Q: Two sequences to start from: a target, the DUF86 domain-containing protein from the FCB group of bacteria, and a 64-residue minibinder.
Target: MSVRSDAIFVLHILDAADKIAAYVKDLSEDAFRERSMVHDAVIRQIEIIGEATKNLSPEFRASHSAIPWGDMAGMRDKLIHGYMGVDLQAVWDTARDDVPALSSYLRRVVGSGEGSNGT
Starting binder: SAAEIALALLRDPSLSVEEKRLTFVNFVFRYFAHGDPDDEDEREGLRRVREEYRRVMRAAEAAQ

Predicted complex (target, then binder):
């Protein structure tokens, strides 16, 4: 459990968020609803976000305690309604609004662009 | 209600765009963890908070 491990899990979260953005970037909501493979791809990335969050150290989560880390693990379950399957409106809203907001905040406070700082 | 508090913060001109972003993130992800998707008031609150956040972000982008 090292500082490098937290950085890796943050990069996993940001990478998953980038993939979600890419998956929906040029889609209308109607086009999104027609593409079941996109629904599955977005949900998988949301699961990755939840898993990466669980691996963050207590120290890292405490230093960023404004973010509800514990609550992020439940995100997938709200998008799936048992035998009814995927709540497409919720998935669309999550991909369009919720994940980008999280990603933008994390980039600002944790600095995913540290490659430019290299040192 | 949680939604009314979030809306008030999103509408508060004294808060920065980043403070409003954090307000939105906290509201939405706590809804995902603890909200009741069958509660009509909670669903409507979530819809209104998302809509207001989008307005905030569009205004911030236009001001650049």
């Amino acid at each position: 459990m090292s500082v490098r491990s937290d950085a890796i899990f943050v990069l996993h979260i940001l990478d998953a968020a980038d993939k979600i953005a890419a998956y929906v970037k040029d889609l209308s909501e109607d086009a999104f609803r027609e593409r079941s493979m996109v629904h599955d791809a977005v949900i998988r990335q949301i699961e990755i976000i939840g898993e990466a969050t669980k691996n963050l150290s207590p120290e890292f989560r405490a230093s960023h305690s404004a973010i509800p880390w514990g609550d992020m693990a439940g995100m997938r379950d709200k998008l799936i309604h048992g035998y009814m399957g995927v709540d497409l409106q919720a998935v669309w809203d999550t991909a369009r609004d919720d994940v980008p907001a999280l990603s933008s905040y994390l980039r600002r406070v944790v600095g995913s662009g540290e490659g430019s700082n290299g040192t | 209600s949680a939604a009314e508090i979030a809306l008030a913060l999103l509408r508060d001109p004294s808060l920065s765009v980043e403070e409003k972003r954090l307000t939105f993130v906290n509201f939405v992800f706590r809804y995902f963890a603890h909200g009741d998707p069958d509660d009509e008031d909670e669903r409507e609150g979530l819809r209104r908070v998302r809509e207001e956040y989008r307005r905030v972000m569009r205004a911030a982008e236009a001001a650049q």
Where on the target does the binder sit?

A: Mostly on target helices. One stretch offers D71, M72, M75, K78 and L79; another runs from D93 through T94, R96, D97, D98, A101, L102, S104 and Y105 to R108. Loop residues A66, I67, P68 and D87 and strand residue H81 complete the site, so greasy patches lie beside a strongly acidic one. The binder answers with its helices 2 and 3. Nothing here is measured: the structures are modelled, and each verdict on binding rests on a computed interface score.

Q: The first trial pairs F29W on binder helix 2 with R50A on helix 3. How does it fare?

A: Predicted binding is far weaker, so the starting design stays the reference. There, F29 packs against the target's P68, M72, M75, D98 and L102, while R50 forms salt bridges with D93 and D98. The model gives the double mutant no placement it trusts, so its new contacts can't be read. Losing R50's positive charge beside those acids may hurt, but the trial can't divide the blame between the two mutations.

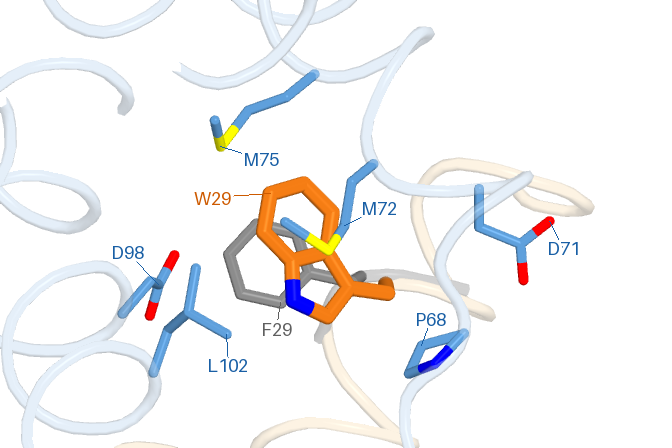
Close-up of F29W, laid onto the earlier design's pose, with the old side chain gray, the new one orange and target residues P68, D71, M72, M75, D98 and L102 blue. Dashes in these pictures mark polar contacts in a single prediction; only those that persist from model to model count as bonds in the text.

Q: Next is V25L, in the middle of helix 2.

A: This mutation is predicted to strengthen binding, and L25 joins the reference. V25 touches the target's A101 and L102; L25 keeps both and adds I67 and Y105. The likely reason is size: leucine is a larger greasy side chain and covers more of a greasy patch. The binder's G35 also gains a hydrogen bond from its backbone to K78.

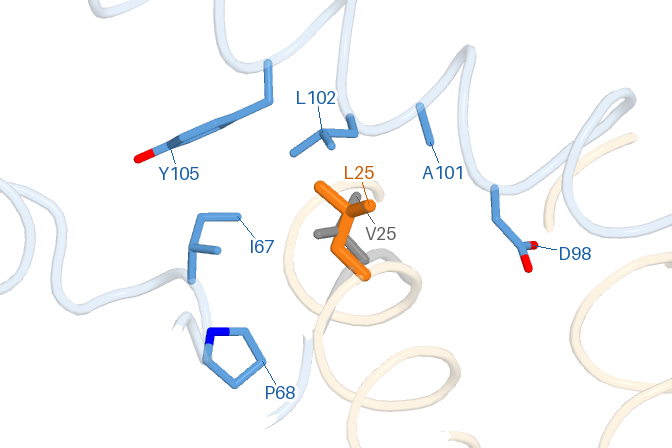
Close-up of V25L with target residues I67, P68, D98, A101, L102 and Y105.

Q: What about R21N+R30Y, both on helix 2?

A: The score hardly moves, and the reference is kept. R21 lies against the target's A101, S104 and Y105; N21 instead hydrogen-bonds to the backbone of A101. Position 30 is marginal either way, with R30 grazing P68 and Y30 grazing D71. The binder's N26 loses its hydrogen bond to the backbone of A66. Perhaps N21's new bond offsets lost packing, though the paired mutations could also mask each other.

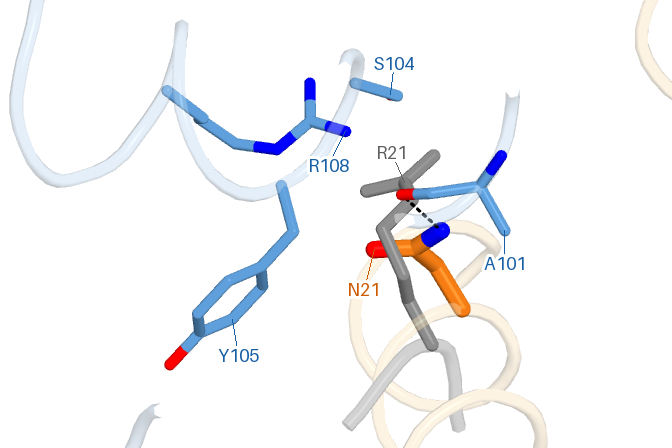
Close-up of R21N with target residues A101, S104, Y105 and R108.

Q: F24K puts a positive charge on helix 2. What does the calculation say?

A: It strongly disfavors the mutation, so F24 stays. F24 packs on the target's D97, D98 and A101. K24 still lies along the two aspartates and gains a salt bridge with D98, but contact with A101 goes, and the binder's L25 loses I67 and Y105. The inference is that a new charge pair doesn't repay the lost greasy contact.

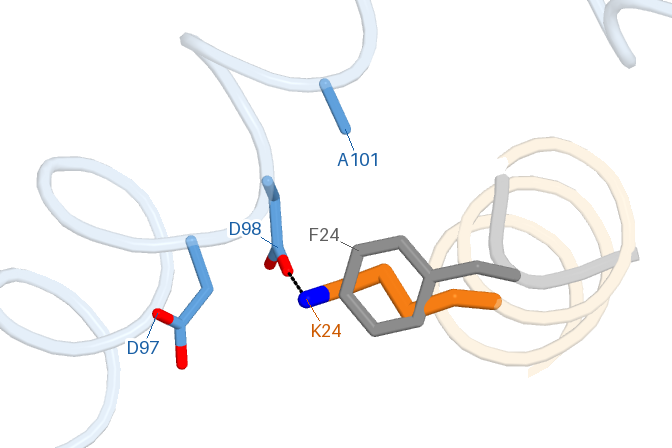
Close-up of F24K with target residues D97, D98 and A101.

Q: And R50D, on helix 3?

A: Predicted binding is much weaker, and R50 remains. In the reference, R50 packs on the target's D93 and pairs with D93 and D98. No reliable pose emerges for D50. Charge offers a plausible reason: an aspartate here would face aspartates and repel them.

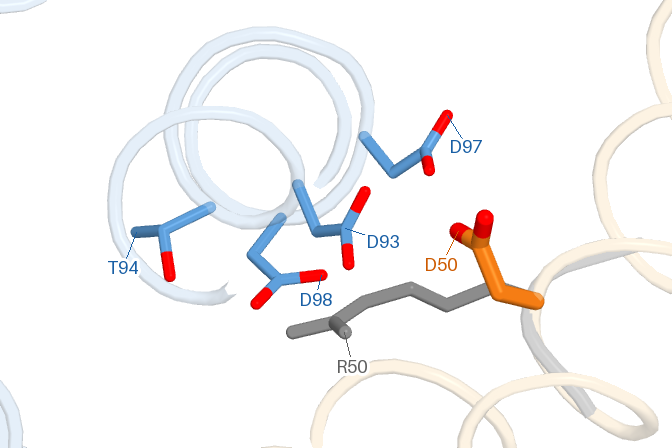
Close-up of R50D, laid onto the earlier design's pose, with target residues D93, T94, D97 and D98.

Q: R54E makes a similar charge reversal one helical turn further along helix 3.

A: It is far inferior by the score, leaving the reference as it was. R54 packs on the target's D97 and forms a salt bridge with it. With E54 the model is again unsure where the binder goes. Swapping attraction to D97 for repulsion probably accounts for the drop.

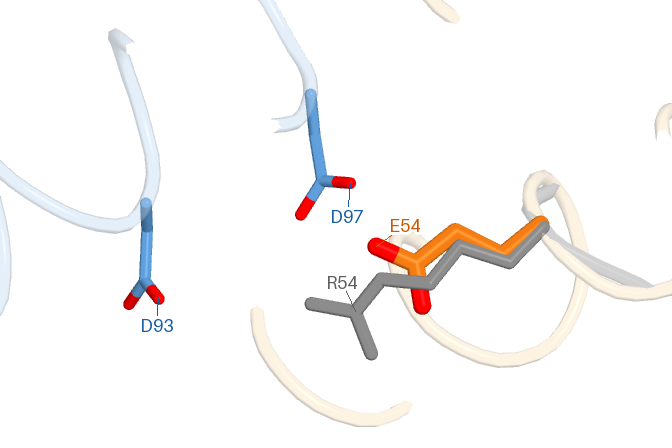
Close-up of R54E, laid onto the earlier design's pose, with target residues D93 and D97.

Q: Does V28Y, a much bigger side chain on helix 2, change the picture?

A: It is predicted to weaken binding severely, and V28 is kept. V28 makes one modest contact, with the target's D98. The tyrosine version has no dependable pose to compare. Its bulk may not fit the space that valine occupies, but that is only a guess.

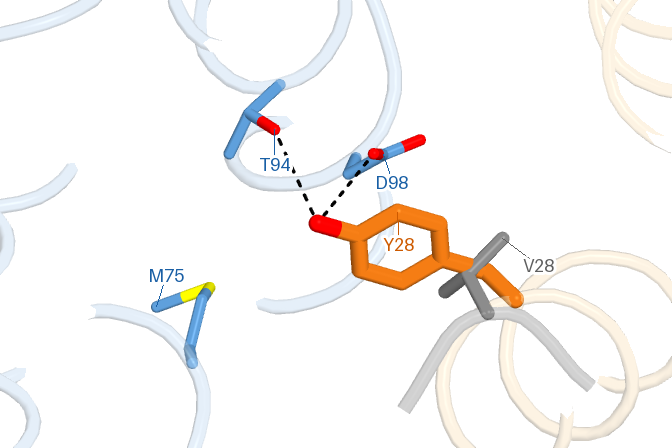
Close-up of V28Y with target residues M75, T94 and D98.

Q: F32Y on helix 2 comes together with R50H on helix 3. What happens?

A: Predicted binding is stronger, so the reference now carries L25, Y32 and H50. Y32 keeps the target's K78 but gives up M75, which F32 also touched. H50 packs on D93 and D97 and hydrogen-bonds to D98, replacing R50's salt bridges with D93 and D98. Histidine can plausibly serve this acidic patch through polar contacts, yet the trial doesn't show which mutation brings the gain.

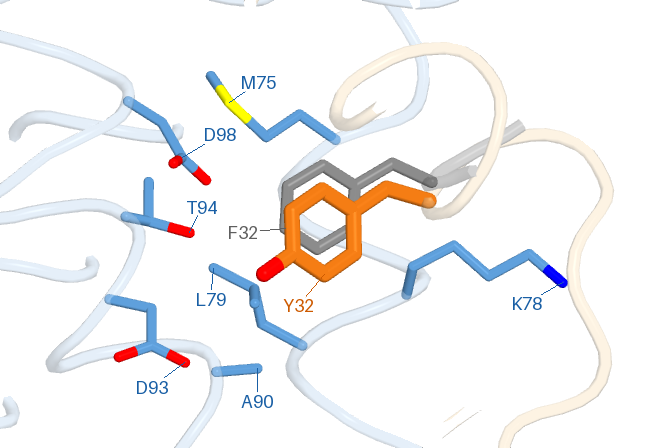
Close-up of F32Y with target residues M75, K78, L79, A90, D93, T94 and D98.

Q: Now R30G+H50R, which returns arginine to position 50.

A: This pair is inferior by the score, and the reference holds. R50 packs on the target's D93 and regains a salt bridge with D98, but H50's contact with D97 is gone. G30, like R30, only brushes D71. The binder's F29 gains P68, which doesn't rescue the result. The narrower contact at position 50 may matter, though R30G could contribute too.

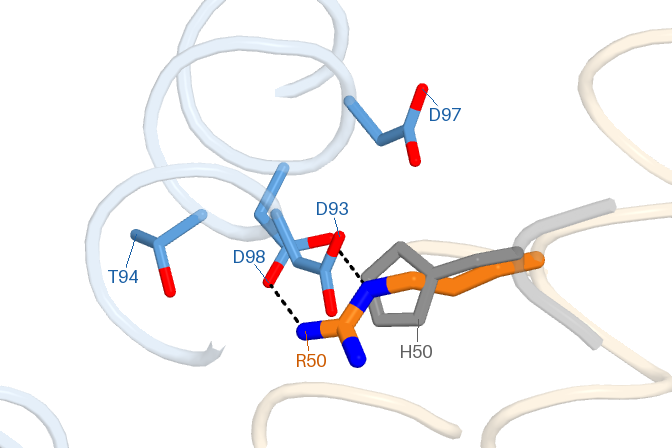
Close-up of H50R with target residues D93, T94, D97 and D98.

Q: E18L swaps charge for grease near the start of helix 2.

A: The calculation disfavors it heavily, so E18 stays. E18 packs on the target's R108 and forms a salt bridge with it; L18 merely skims Y105 and R108. The binder's L25 also loses I67. Leucine has no charge to pair with R108, which is the likely cause.

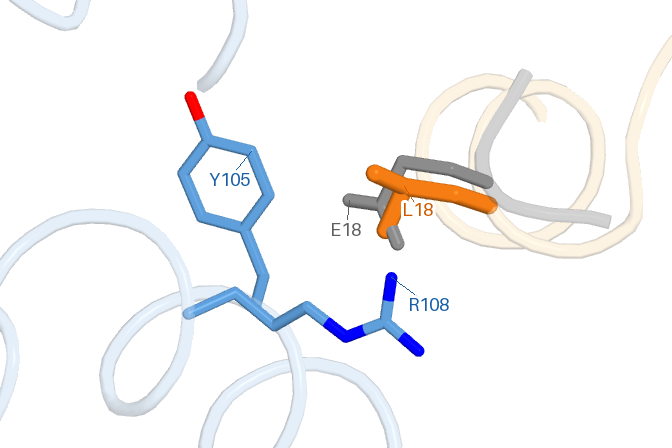
Close-up of E18L with target residues Y105 and R108.

Q: F29N tests position 29 by itself.

A: Predicted binding falls steeply, and F29 is retained. In the current reference F29 packs on the target's M72 and M75. The asparagine version yields no trustworthy pose. A small polar side chain is probably a poor partner for two methionines.

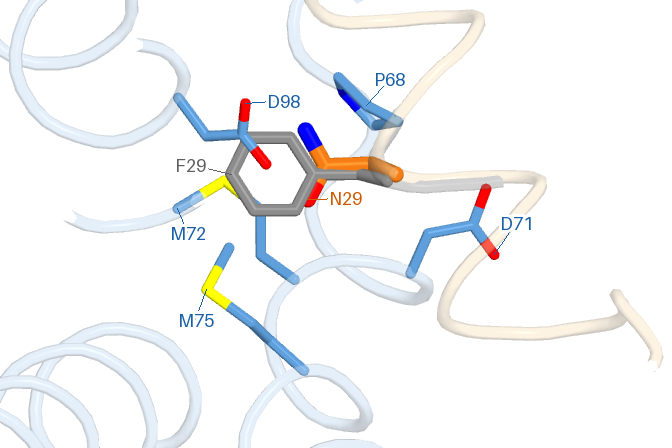
Close-up of F29N with target residues P68, D71, M72, M75 and D98.

Q: F24T+V28N makes two helix 2 positions more polar.

A: The pair is much inferior by the score, so neither mutation is adopted. T24 only grazes the target's D98, where F24 covers D97, D98 and A101. N28 keeps D98 and adds a hydrogen bond to it. Around them, the binder's E18 and R21 gain hydrogen bonds to S104 and L25 reaches D98, but E18 loses its salt bridge with R108, R21 loses Y105 and L22 loses A66. New polar contacts seem not to replace the lost packing, though the two mutations can't be judged separately.

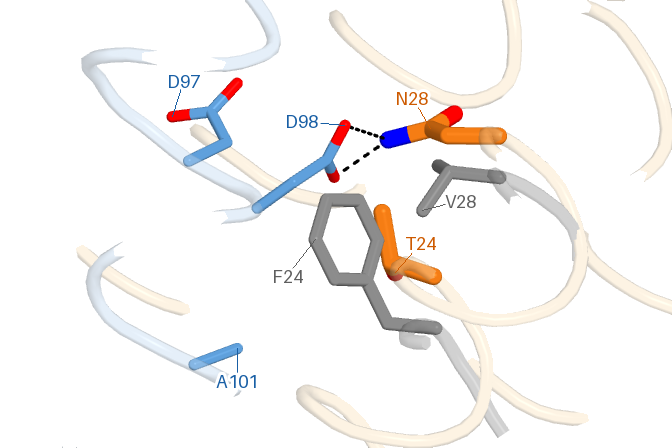
Close-up of F24T+V28N with target residues D97, D98 and A101.

Q: How does L25Q do?

A: It is predicted to weaken binding greatly, and L25 stays. L25 sits on the target's I67, A101 and L102, and no confident placement is found for Q25. Glutamine is about as long as leucine but polar, so polarity in a greasy patch is the likely problem.

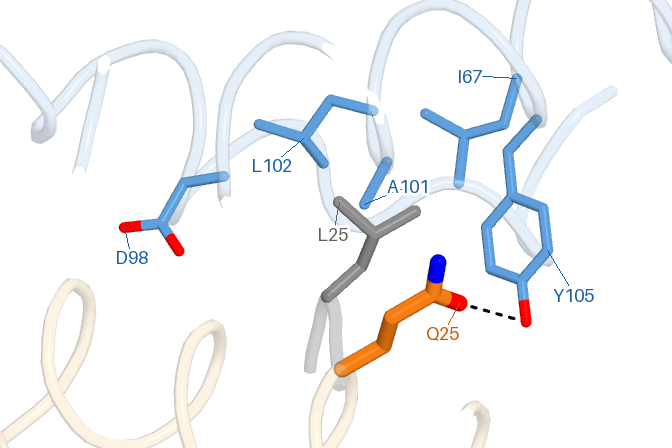
Close-up of L25Q with target residues I67, D98, A101, L102 and Y105.

Q: R21S replaces the helix 2 arginine alone.

A: Predicted binding is far weaker, so R21 remains. R21 lies across the target's A101, S104 and Y105, whereas S21 makes no lasting contact with the target. Serine is probably too short to cover that surface.

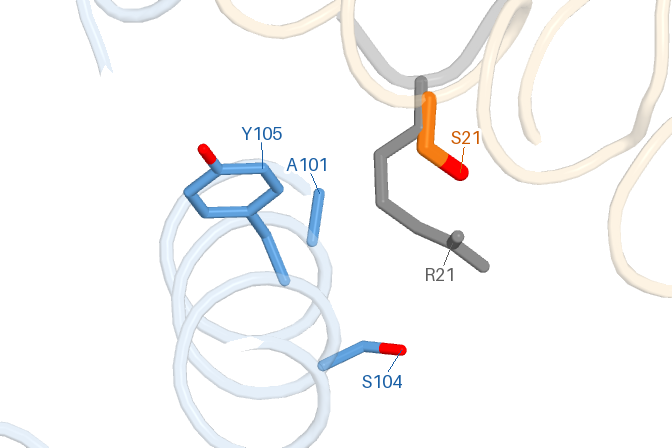
Close-up of R21S with target residues A101, S104 and Y105.

Q: Y32L takes the tyrosine at position 32 to leucine.

A: By the score it is far superior, and the reference now carries L25, L32 and H50. Y32 touches only the target's K78; L32 touches K78 and M75. Elsewhere in the binder, F29 gains P68 and D98, and the backbone of A33 gains a hydrogen bond to K78. A purely greasy side chain likely suits M75 better than one with a hydroxyl group.

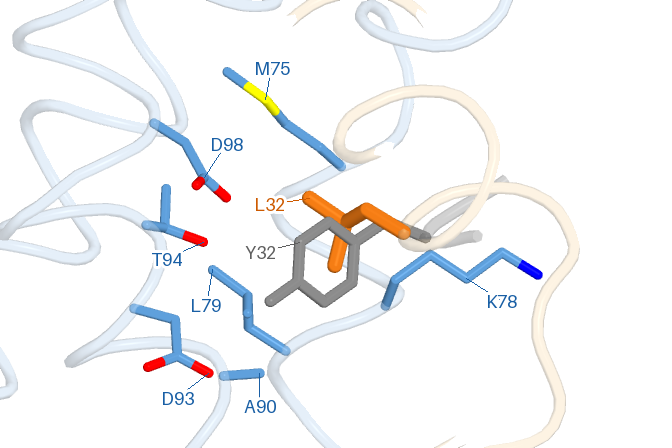
Close-up of Y32L with target residues M75, K78, L79, A90, D93, T94 and D98.

Q: L22I is a subtle change on helix 2.

A: Predicted binding is essentially unchanged, and L22 is kept. I22 still packs on the target's Y105 but drops A66. The two side chains are alike in size and greasiness, which may be why so little shifts.

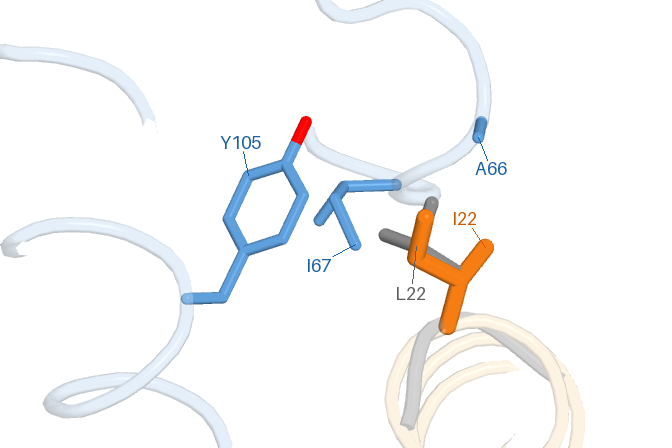
Close-up of L22I with target residues A66, I67 and Y105.

Q: E18R reverses the charge at position 18.

A: The calculation disfavors it by a wide margin, so E18 stays. E18's salt bridge is with the target's R108, and R18 would set two positive charges against each other. That repulsion is the probable reason, though without a reliable pose the new contacts are unknown.

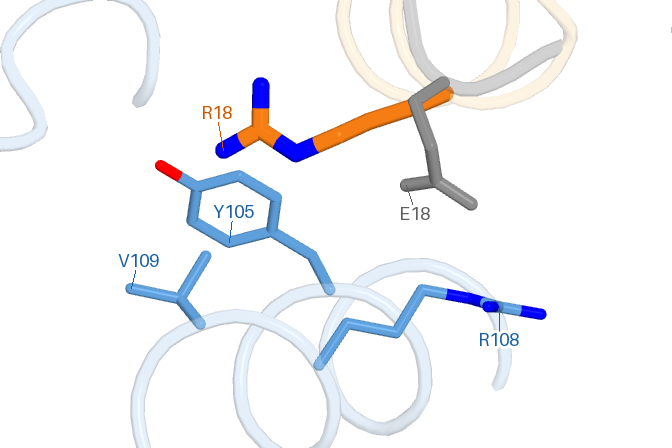
Close-up of E18R, laid onto the earlier design's pose, with target residues Y105, R108 and V109.

Q: What of H50K on helix 3?

A: It is predicted to weaken binding sharply, leaving H50 in place. K50 looks well connected: it packs on the target's D97, forms salt bridges with D97 and D98, and hydrogen-bonds to the backbone of D93. Meanwhile the binder's L25 loses I67 and R54 loses its packing on R96. These contacts don't clearly explain so large a drop.

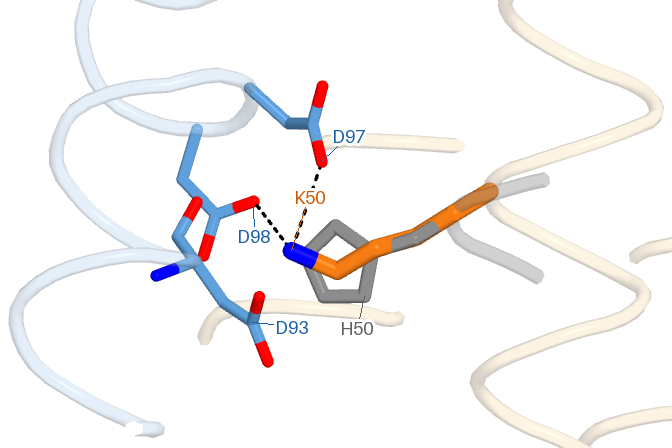
Close-up of H50K with target residues D93, D97 and D98.

Q: And Y53I, also on helix 3?

A: Predicted binding is much weaker, and Y53 is retained. Y53 packs on the target's A101, while I53 holds no steady contact. The binder's L22 picks up I67, without compensating. Isoleucine is greasy too, so the loss may reflect the missing aromatic ring and its reach.

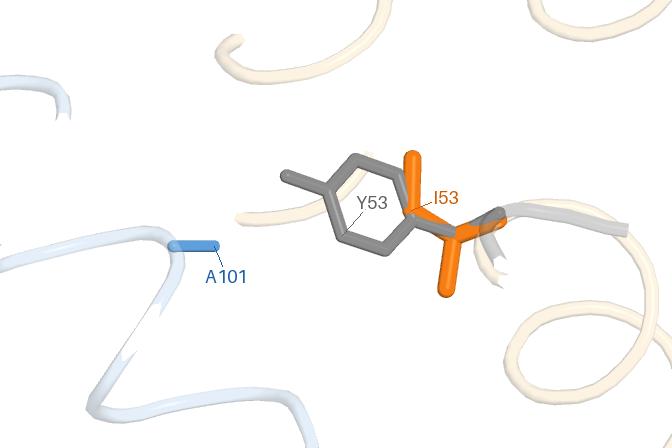
Close-up of Y53I with target residue A101.

Q: Which design stands as the overall best?

A: The one carrying V25L, F32L and R50H, whose predicted binding is far stronger than the starting design's.
Best design: SAAEIALALLRDPSLSVEEKRLTFLNFVFRYLAHGDPDDEDEREGLRRVHEEYRRVMRAAEAAQ

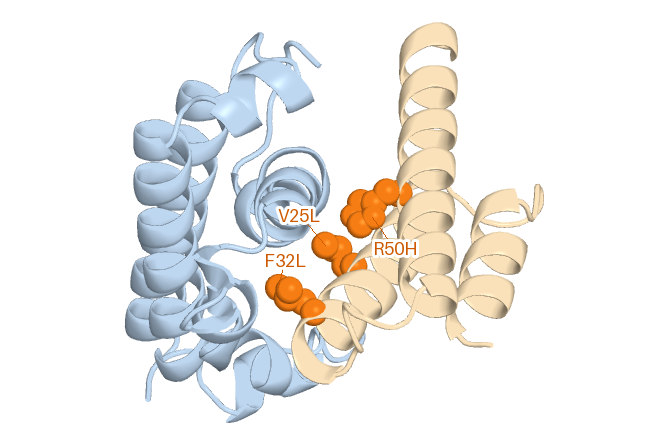
The whole final complex, with the target pale blue, the binder pale orange and the side chains that differ from the start shown as orange spheres.

Q: So what does this target want from a binder?

A: The predictions favor a greasy face on helix 2, flanked by well-placed charges. Position 25 wants leucine over the target's I67, A101, L102 and Y105; valine is weaker and glutamine far worse. Position 32 favors leucine over tyrosine beside M75 and K78, though leucine and the original phenylalanine are never compared directly. Phenylalanine is best kept at 29, near M72 and M75, and at 24, near A101; polar replacements there fare badly, and tryptophan at 29 fails only in company with R50A. At 28, valine outdoes tyrosine, while asparagine is tested only alongside F24T. Position 22 accepts leucine or isoleucine.

Charge has to match its neighbor. Position 18 needs glutamate for the target's R108, and 54 favors arginine over glutamate beside D97. At 50, facing D93, D97 and D98, histidine is the preferred choice: aspartate and lysine do far worse, and arginine's deficit is seen only with other mutations present. Lysine's failure warns that a positive charge near acids isn't enough.

Position 21 favors arginine over serine, although asparagine holds level when paired with R30Y. Position 53 favors tyrosine over isoleucine against A101. Position 30 is never tested alone, so its preference stays open. Above all, the predictions advise against trading greasy contact for a new polar bond, and against placing like charges together.